Minibinder substitutions against a Fulvimonas soli cyclophilin-like protein

Target, a cyclophilin-like domain-containing protein from Fulvimonas soli: MDIRMAIGSTTLTATLDDNPTARDFAALLPLTVTLQDFHSTEKISGELPGRLSQEGAPASAAGAAGDIAFYAPWGNLALFHRPGPDARGLIKMGRIVSGIEALERPGPLRVTISRADQR

Starting binder, a 94-residue minibinder: SKKVKELEERLKNAKFSNKKFKLTFYEDLEIKNEFEISSKKDFEKFLEKIGYEKMKENEDFLEILIEVLEADKPSQYPFTHEGKKFAIIVEILN

Backbone model:
Amino acid sequence: MDIRMAIGSTTLTATLDDNPTARDFAALLPLTVTLQDFHSTEKISGELPGRLSQEGAPASAAGAAGDIAFYAPWGNLALFHRPGPDARGLIKMGRIVSGIEALERPGPLRVTISRADQR
Amino acid sequence: SKKVKELEERLKNAKFSNKKFKLTFYEDLEIKNEFEISSKKDFEKFLEKIGYEKMKENEDFLEILIEVLEADKPSQYPFTHEGKKFAIIVEILN
């Protein structure tokens, strides 16, 4: 599934994986969140407005630059712009295709996330 | 609870490696404590500083502490306690 992330006048493009966690995330769209810096490797949201499935997910994962992930213990979205450490309860949901550099700026970002296909 | 008592005993008896590592404790996305750990005594000071006694009934917290002592690579341990978001971040030092 193709998605878009709008930050002001900048648009990032991304794809969601075909897994239970990613499908539950897609069901929340459109979504506006404020992202904050965490661990210099990622931007994270506050708690998402619903629990996402952890079915079939590994116990941990290490985010790579461009990864879209869910932090199950906090219930939030994580967008990686640099490699992160192995994180207990991190579940990968997709990949940023273009515009990752918008996430490299320090400070909070207000992001509107929507499906890119079908109106 | 019985599980909490078991985890506390495992933590008390956990072998401490001779590795040096840095522990960073996050509360609500802010760094609250940073400690360089090279001994069991250093780890005990870290626990006291982060408020172990306030969180010791949380089974995830206790399991995470055991995993921290066993970590052999940079690792991140997010958890929630009483509605607050926490994390312990492990960095291996030479």
């Amino acid at each position: 599934m193709d998605i878009r992330m709008a930050i002001g006048s900048t648009t990032l493009t991304a794809t969601l994986d075909d897994n239970p966690t990613a499908r539950d995330f897609a069901a929340l769209l459109p979504l506006t969140v404020t992202l904050q810096d965490f661990h210099s490797t990622e931007k994270i949201s506050g708690e998402l407005p619903g629990r996402l499935s952890q079915e079939g997910a590994p116990a941990s994962a290490a985010g790579a630059a461009g990864d879209i992930a869910f932090y199950a213990p906090w219930g939030n979205l994580a967008l990686f712009h640099r490699p992160g450490p192995d994180a207990r309860g991190l579940i990968k949901m997709g990949r940023i295709v273009s515009g990752i550099e918008a996430l490299e700026r320090p400070g909070p970002l207000r992001v509107t996330i929507s499906r890119a296909d079908q109106r | 609870s019985k599980k909490v008592k078991e985890l506390e005993e495992r933590l008390k008896n956990a072998k401490f490696s001779n590795k040096k590592f840095k522990l960073t404790f996050y509360e609500d996305l802010e760094i609250k404590n940073e400690f360089e750990i090279s001994s069991k005594k250093d780890f005990e000071k870290f626990l006291e500083k982060i408020g172990y006694e306030k969180m010791k009934e949380n089974e995830d917290f206790l399991e995470i502490l055991i995993e921290v002592l066993e970590a052999d690579k940079p690792s991140q341990y997010p958890f929630t306690h009483e509605g607050k978001k926490f994390a312990i971040i492990v960095e291996i030092l030479n």

The target site comprised an aromatic group (Phe38, His39, Tyr71 and Trp74, with Pro73 alongside) and the loop from Pro85 to Arg88. The binder's third strand lay against both, its Gln76 making backbone hydrogen bonds with target Asp86 and Arg88. From the binder's third helix, Glu63 and Glu67 formed salt bridges with Arg88.

All structures and effects here were predicted, and none rests on binding measurements. Each mutant was built on and compared with the template, the best design up to that point. Substitutions always refer to the binder.

1. Q76L/P78K/F86I sharply decreased predicted affinity. In the third strand, Leu76 lacked glutamine's hydrogen bonds to target Tyr71 and Arg88, while Lys78 gave up proline's packing against target Pro73 and Arg88. Ile86 lost a backbone hydrogen bond to target Trp74. Binder Glu63, Ile64 and Tyr77 also let go of Arg88, suggesting a broadly loosened interface.

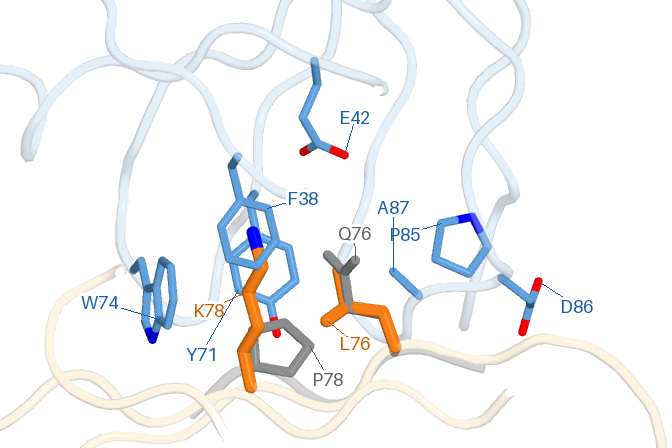
Q76L and P78K near target Phe38, Tyr71 and Trp74, with old side chains gray, new ones orange and target residues blue. These views use one predicted model apiece and draw its polar contacts as dashes; the discussion ignores those that don't recur across predictions.

2. With E30K/Q76S, predicted affinity increased. Position 30, in the second strand, made no lasting contact either way. The smaller Ser76 kept the hydrogen bonds to target Tyr71, Asp86 and Arg88, and binder Pro74 gained a backbone bond to Asp86, possibly reflecting a closer fit to the loop. This mutant became the template.

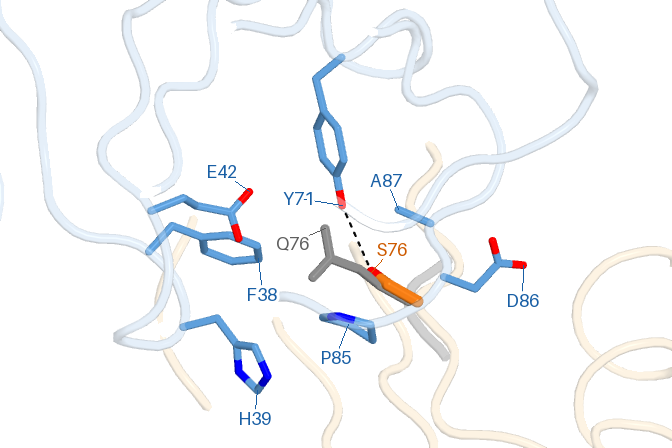
Q76S among target Phe38, Tyr71, Pro85 and Ala87.

3. Predicted affinity decreased steeply for S75E/S76V. Glu75 formed a salt bridge with target Arg88 but sat near the like-charged Asp86, and binder Glu63 lost its own bridge. Val76 had no hydroxyl to offer target Tyr71 and also lost the backbone bond to Arg88. The new charge pair probably came at too high a cost.

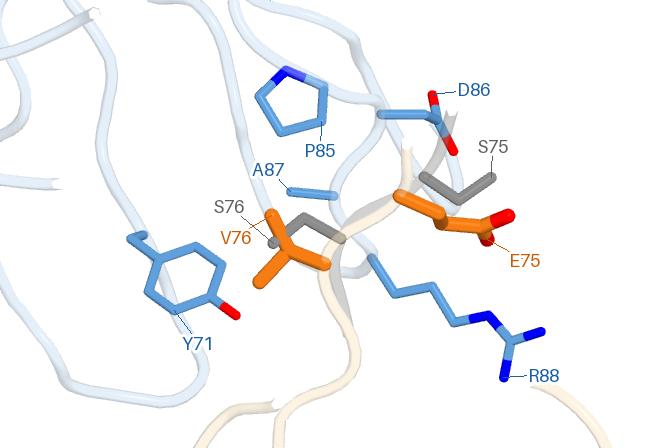
S75E and S76V beside target Tyr71, Asp86 and Arg88.

4. Y26I/T80N/F86I decreased predicted affinity. In the first strand, Ile26 still touched target Phe38 but lacked tyrosine's hydrogen bond to His39. Asn80 gained a bond to the backbone of target Pro73. Ile86, in the fourth strand, again lost the backbone bond to target Trp74, making it a plausible but unproven cause.

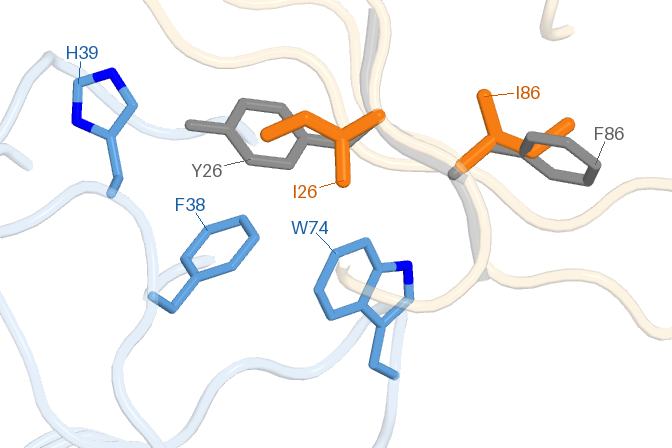
Y26I and F86I with target Phe38, His39 and Trp74.

5. A large decrease in predicted affinity followed D60E/I64V/Y77D. Binder Asp60 had grazed target Arg88, and Ile64 and Tyr77 had packed against it; none of their replacements held a contact. The Glu63 salt bridge disappeared too. Arginine has a long nonpolar stem, and covering it appeared more useful than adding another acid.

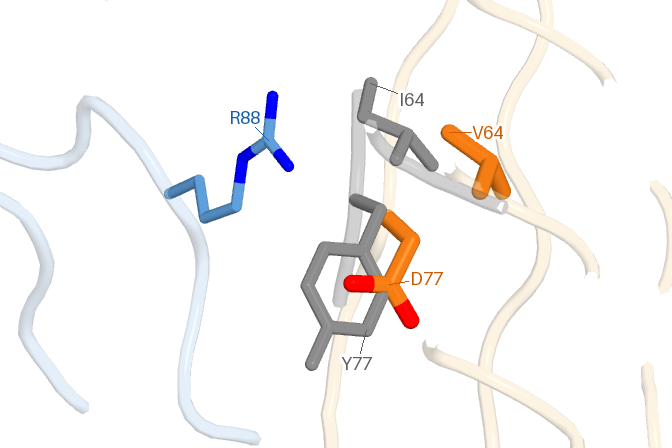
I64V and Y77D around target Arg88.

6. For P78D/K85E, predicted affinity decreased greatly. Asp78 hydrogen-bonded to target Tyr71 but abandoned proline's packing on Trp74 and Arg88. In the fourth strand, Glu85 replaced lysine's packing on Trp74 with a hydrogen bond. Carboxylates were probably poor substitutes for hydrocarbon against these rings, and binder Glu63 and Ile64 again lost Arg88.

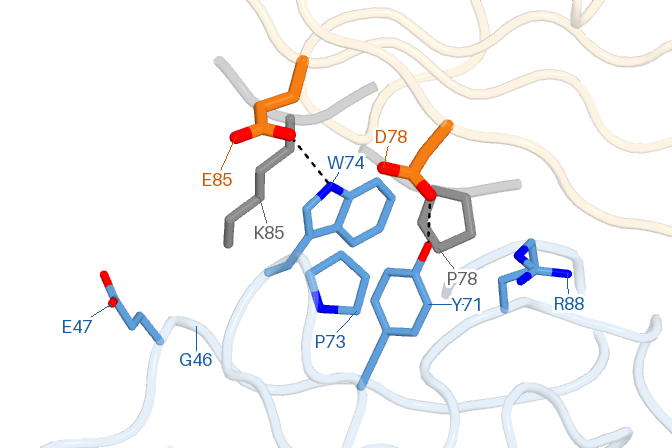
P78D and K85E near target Tyr71, Pro73 and Trp74.

7. E8I/S76I increased predicted affinity. Position 8, in the first helix, had no persistent target contact before or after. Ile76 surrendered the hydrogen bond to target Tyr71 but added packing on His39, while retaining Pro85, Ala87 and both backbone bonds. The extra nonpolar contact may have outweighed that loss and the loss of binder Pro74's backbone bond. Both substitutions entered the template.

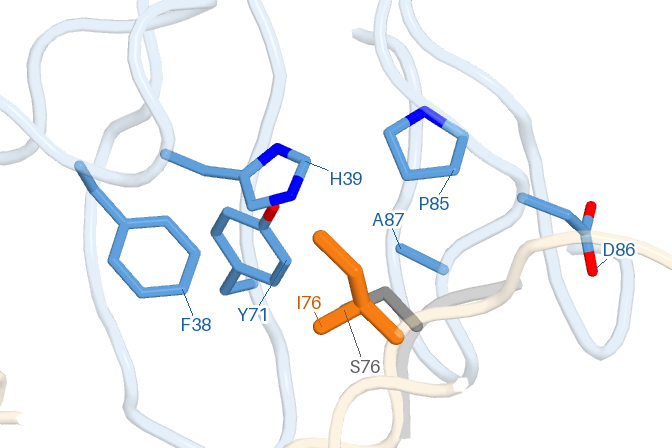
S76I among target His39, Tyr71, Pro85 and Ala87.

8. Predicted affinity decreased with D42E/I76L/P78L. Position 42, in the second helix, remained out of contact. Leu76 packed on target Phe38 and Tyr71 instead of His39 and Pro85, so the two isomers sat differently. Leu78 stayed on the aromatic rings but missed target Arg88, as did binder Glu63 and Ile64.

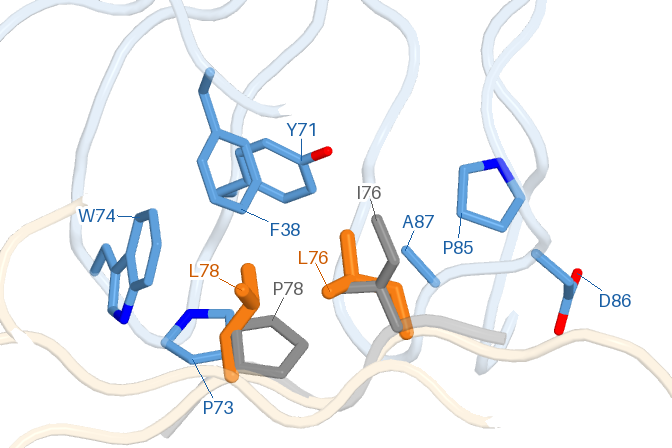
I76L and P78L against target Phe38, Tyr71 and Trp74.

9. K73T/I76K produced a marked decrease in predicted affinity. The short Thr73, in a binder loop, lost lysine's contact with target Asp86. Lys76 reached target Phe38 and Tyr71 but lost His39 and the backbone bond to Arg88, perhaps because a long, charged chain fitted poorly there. Binder Glu63 and Ile64 also separated from Arg88.

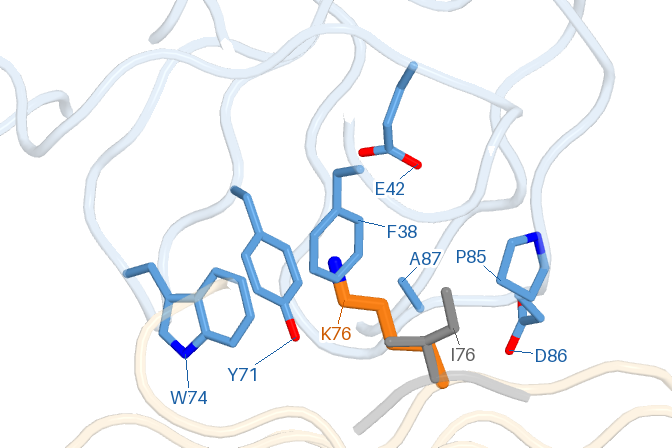
I76K near target Phe38, Tyr71, Pro85 and Ala87.

10. Predicted affinity increased for F21K/Y26L/T80P. Position 21, in the first strand, had no regular target contact, and Leu26 packed on target Phe38 as tyrosine had. Pro80 exchanged a hydrogen bond to target Pro73 for packing against it, and binder Phe79 lost its backbone bond to Trp74. Proline may have stiffened the strand, but the contacts did not explain the gain. All three substitutions joined the template.

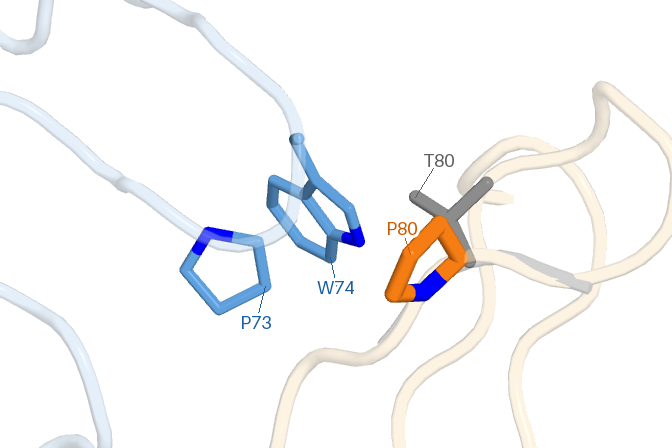
T80P beside target Pro73 and Trp74.

11. D60E/Y77F/K85T strongly decreased predicted affinity. Glu60 lost aspartate's faint contact with target Arg88, Phe77 only brushed it, and binder Glu63 lost its salt bridge. Thr85 gained hydrogen bonds to target Pro73 and Trp74 but dropped lysine's bond to target Asn76. Those gains seemingly could not offset the looser hold on Arg88.

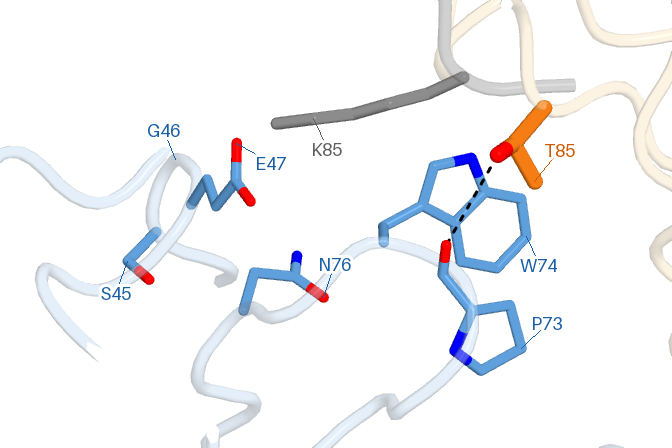
K85T near target Pro73, Trp74 and Asn76.

12. S75M/I76V also decreased predicted affinity. Met75 packed along target Asp86, Ala87 and Arg88, where serine had made little contact. Val76, one carbon shorter than isoleucine, kept both backbone bonds but no longer reached target His39. That lost reach may have mattered, although valine was never tested alone.

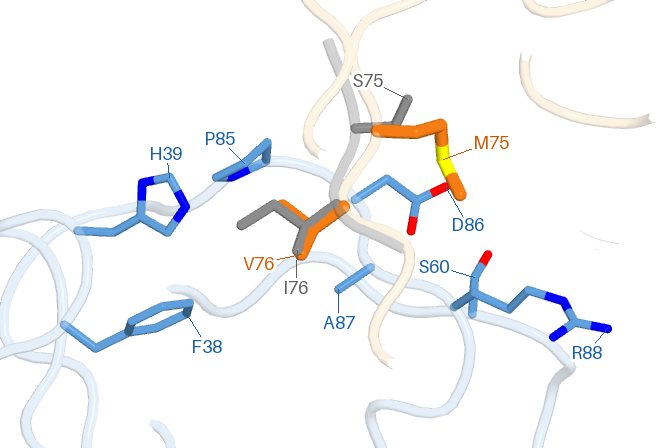
S75M and I76V with target His39 and the Pro85 to Arg88 loop.

13. With L26E/L29E/P78Q, predicted affinity decreased drastically, and no reliable binding pose emerged. In the template, binder Leu26 had covered target Phe38, the loop residue Leu29 had touched Phe38, Ile44 and Trp74, and Pro78 had sat against Tyr71, Pro73, Trp74 and Arg88. Making all three polar probably removed too much hydrophobic contact.

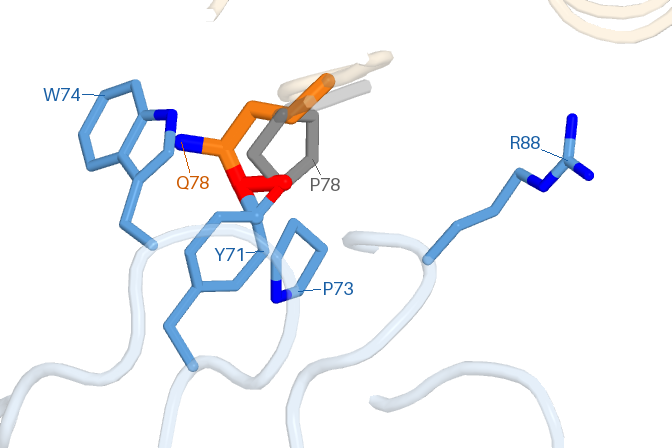
P78Q among target Tyr71, Pro73, Trp74 and Arg88.

14. S75Y/F79L led to a decrease in predicted affinity. Tyr75 hydrogen-bonded to target Ser60 and packed along Asp86 to Arg88, while Leu79, like phenylalanine, scarcely met the target. Binder Leu29 lost target Phe38 and Ile44, and Lys73 lost its packing on Asp86. As with the other large residues at position 75, local gains came with losses elsewhere.

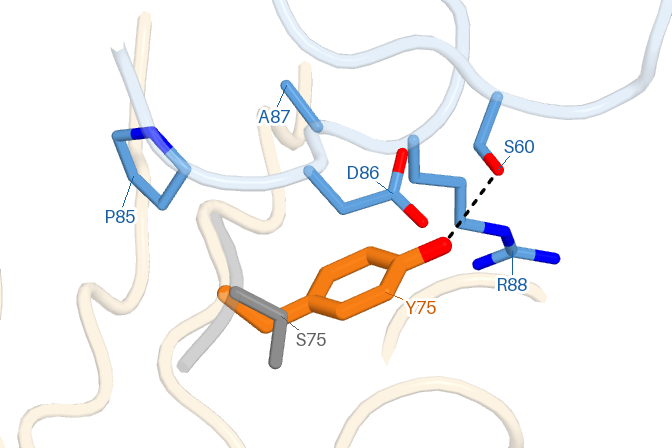
S75Y near target Ser60, Asp86 and Arg88.

15. Predicted affinity decreased substantially for P74A/K85V, and its placement on the target was uncertain. Binder Pro74 had only skimmed the target but may have shaped the loop before the third strand. Valine could not make the side-chain hydrogen bond that binder Lys85 had offered target Asn76, and had less length to lay against Trp74.

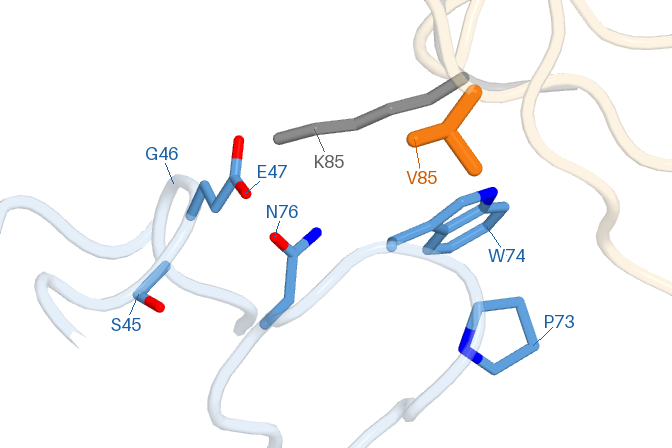
K85V, overlaid on the template's pose, near target Trp74 and Asn76.

16. P74N/I76E brought a severe decrease in predicted affinity, with no dependable model of the complex. Asn74 removed the same loop proline. Glu76 put a negative charge where isoleucine had packed on target His39, Pro85 and Ala87, close to the acidic Asp86. Either substitution could have been responsible.

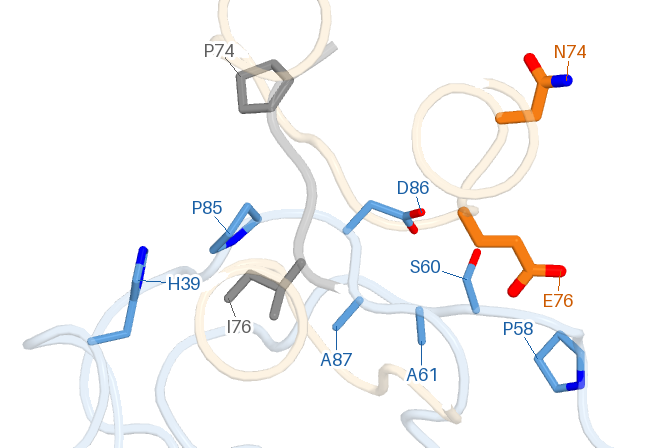
P74N and I76E, overlaid on the template's pose, near target His39, Pro85 and Asp86.

The best design was mutant 10, carrying E8I/F21K/Y26L/E30K/Q76I/T80P relative to the start. Its interface was modelled with confidence, and its predicted affinity was far higher than the starting binder's.

Final binder: SKKVKELIERLKNAKFSNKKKKLTFLEDLKIKNEFEISSKKDFEKFLEKIGYEKMKENEDFLEILIEVLEADKPSIYPFPHEGKKFAIIVEILN

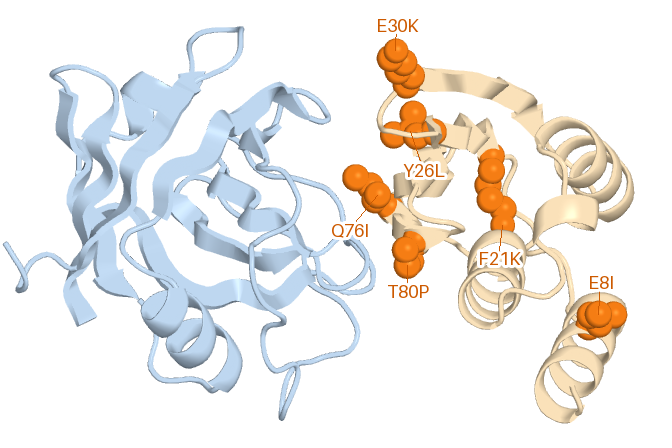
The final complex, with the target pale blue, the binder pale orange and side chains differing from the start as orange spheres.

For this target, the predictions favored nonpolar cover for the aromatic group: binder Leu26 and Leu29 on Phe38, Pro78 against Tyr71 and Trp74, Pro80 on Pro73, and Ile89 on His39. In the fourth strand, they favored Lys85 lying along target Trp74 and Phe86 bonding to it through the backbone. Binder position 76 did best with isoleucine, which reached target His39 while preserving the backbone bonds to Asp86 and Arg88. Target Arg88 was best served by two acids, Glu63 and Glu67, together with packing from Ile64, Tyr77 and Pro78; every mutant seen to lose the Glu63 bridge had lower predicted affinity.

The predictions disfavored charges at binder positions 76 and 78, acids at 26 and 29, larger residues at 75, and replacement of Pro74, Pro78 or Lys85. Because substitutions were always made in combination, each of these preferences remains an inference.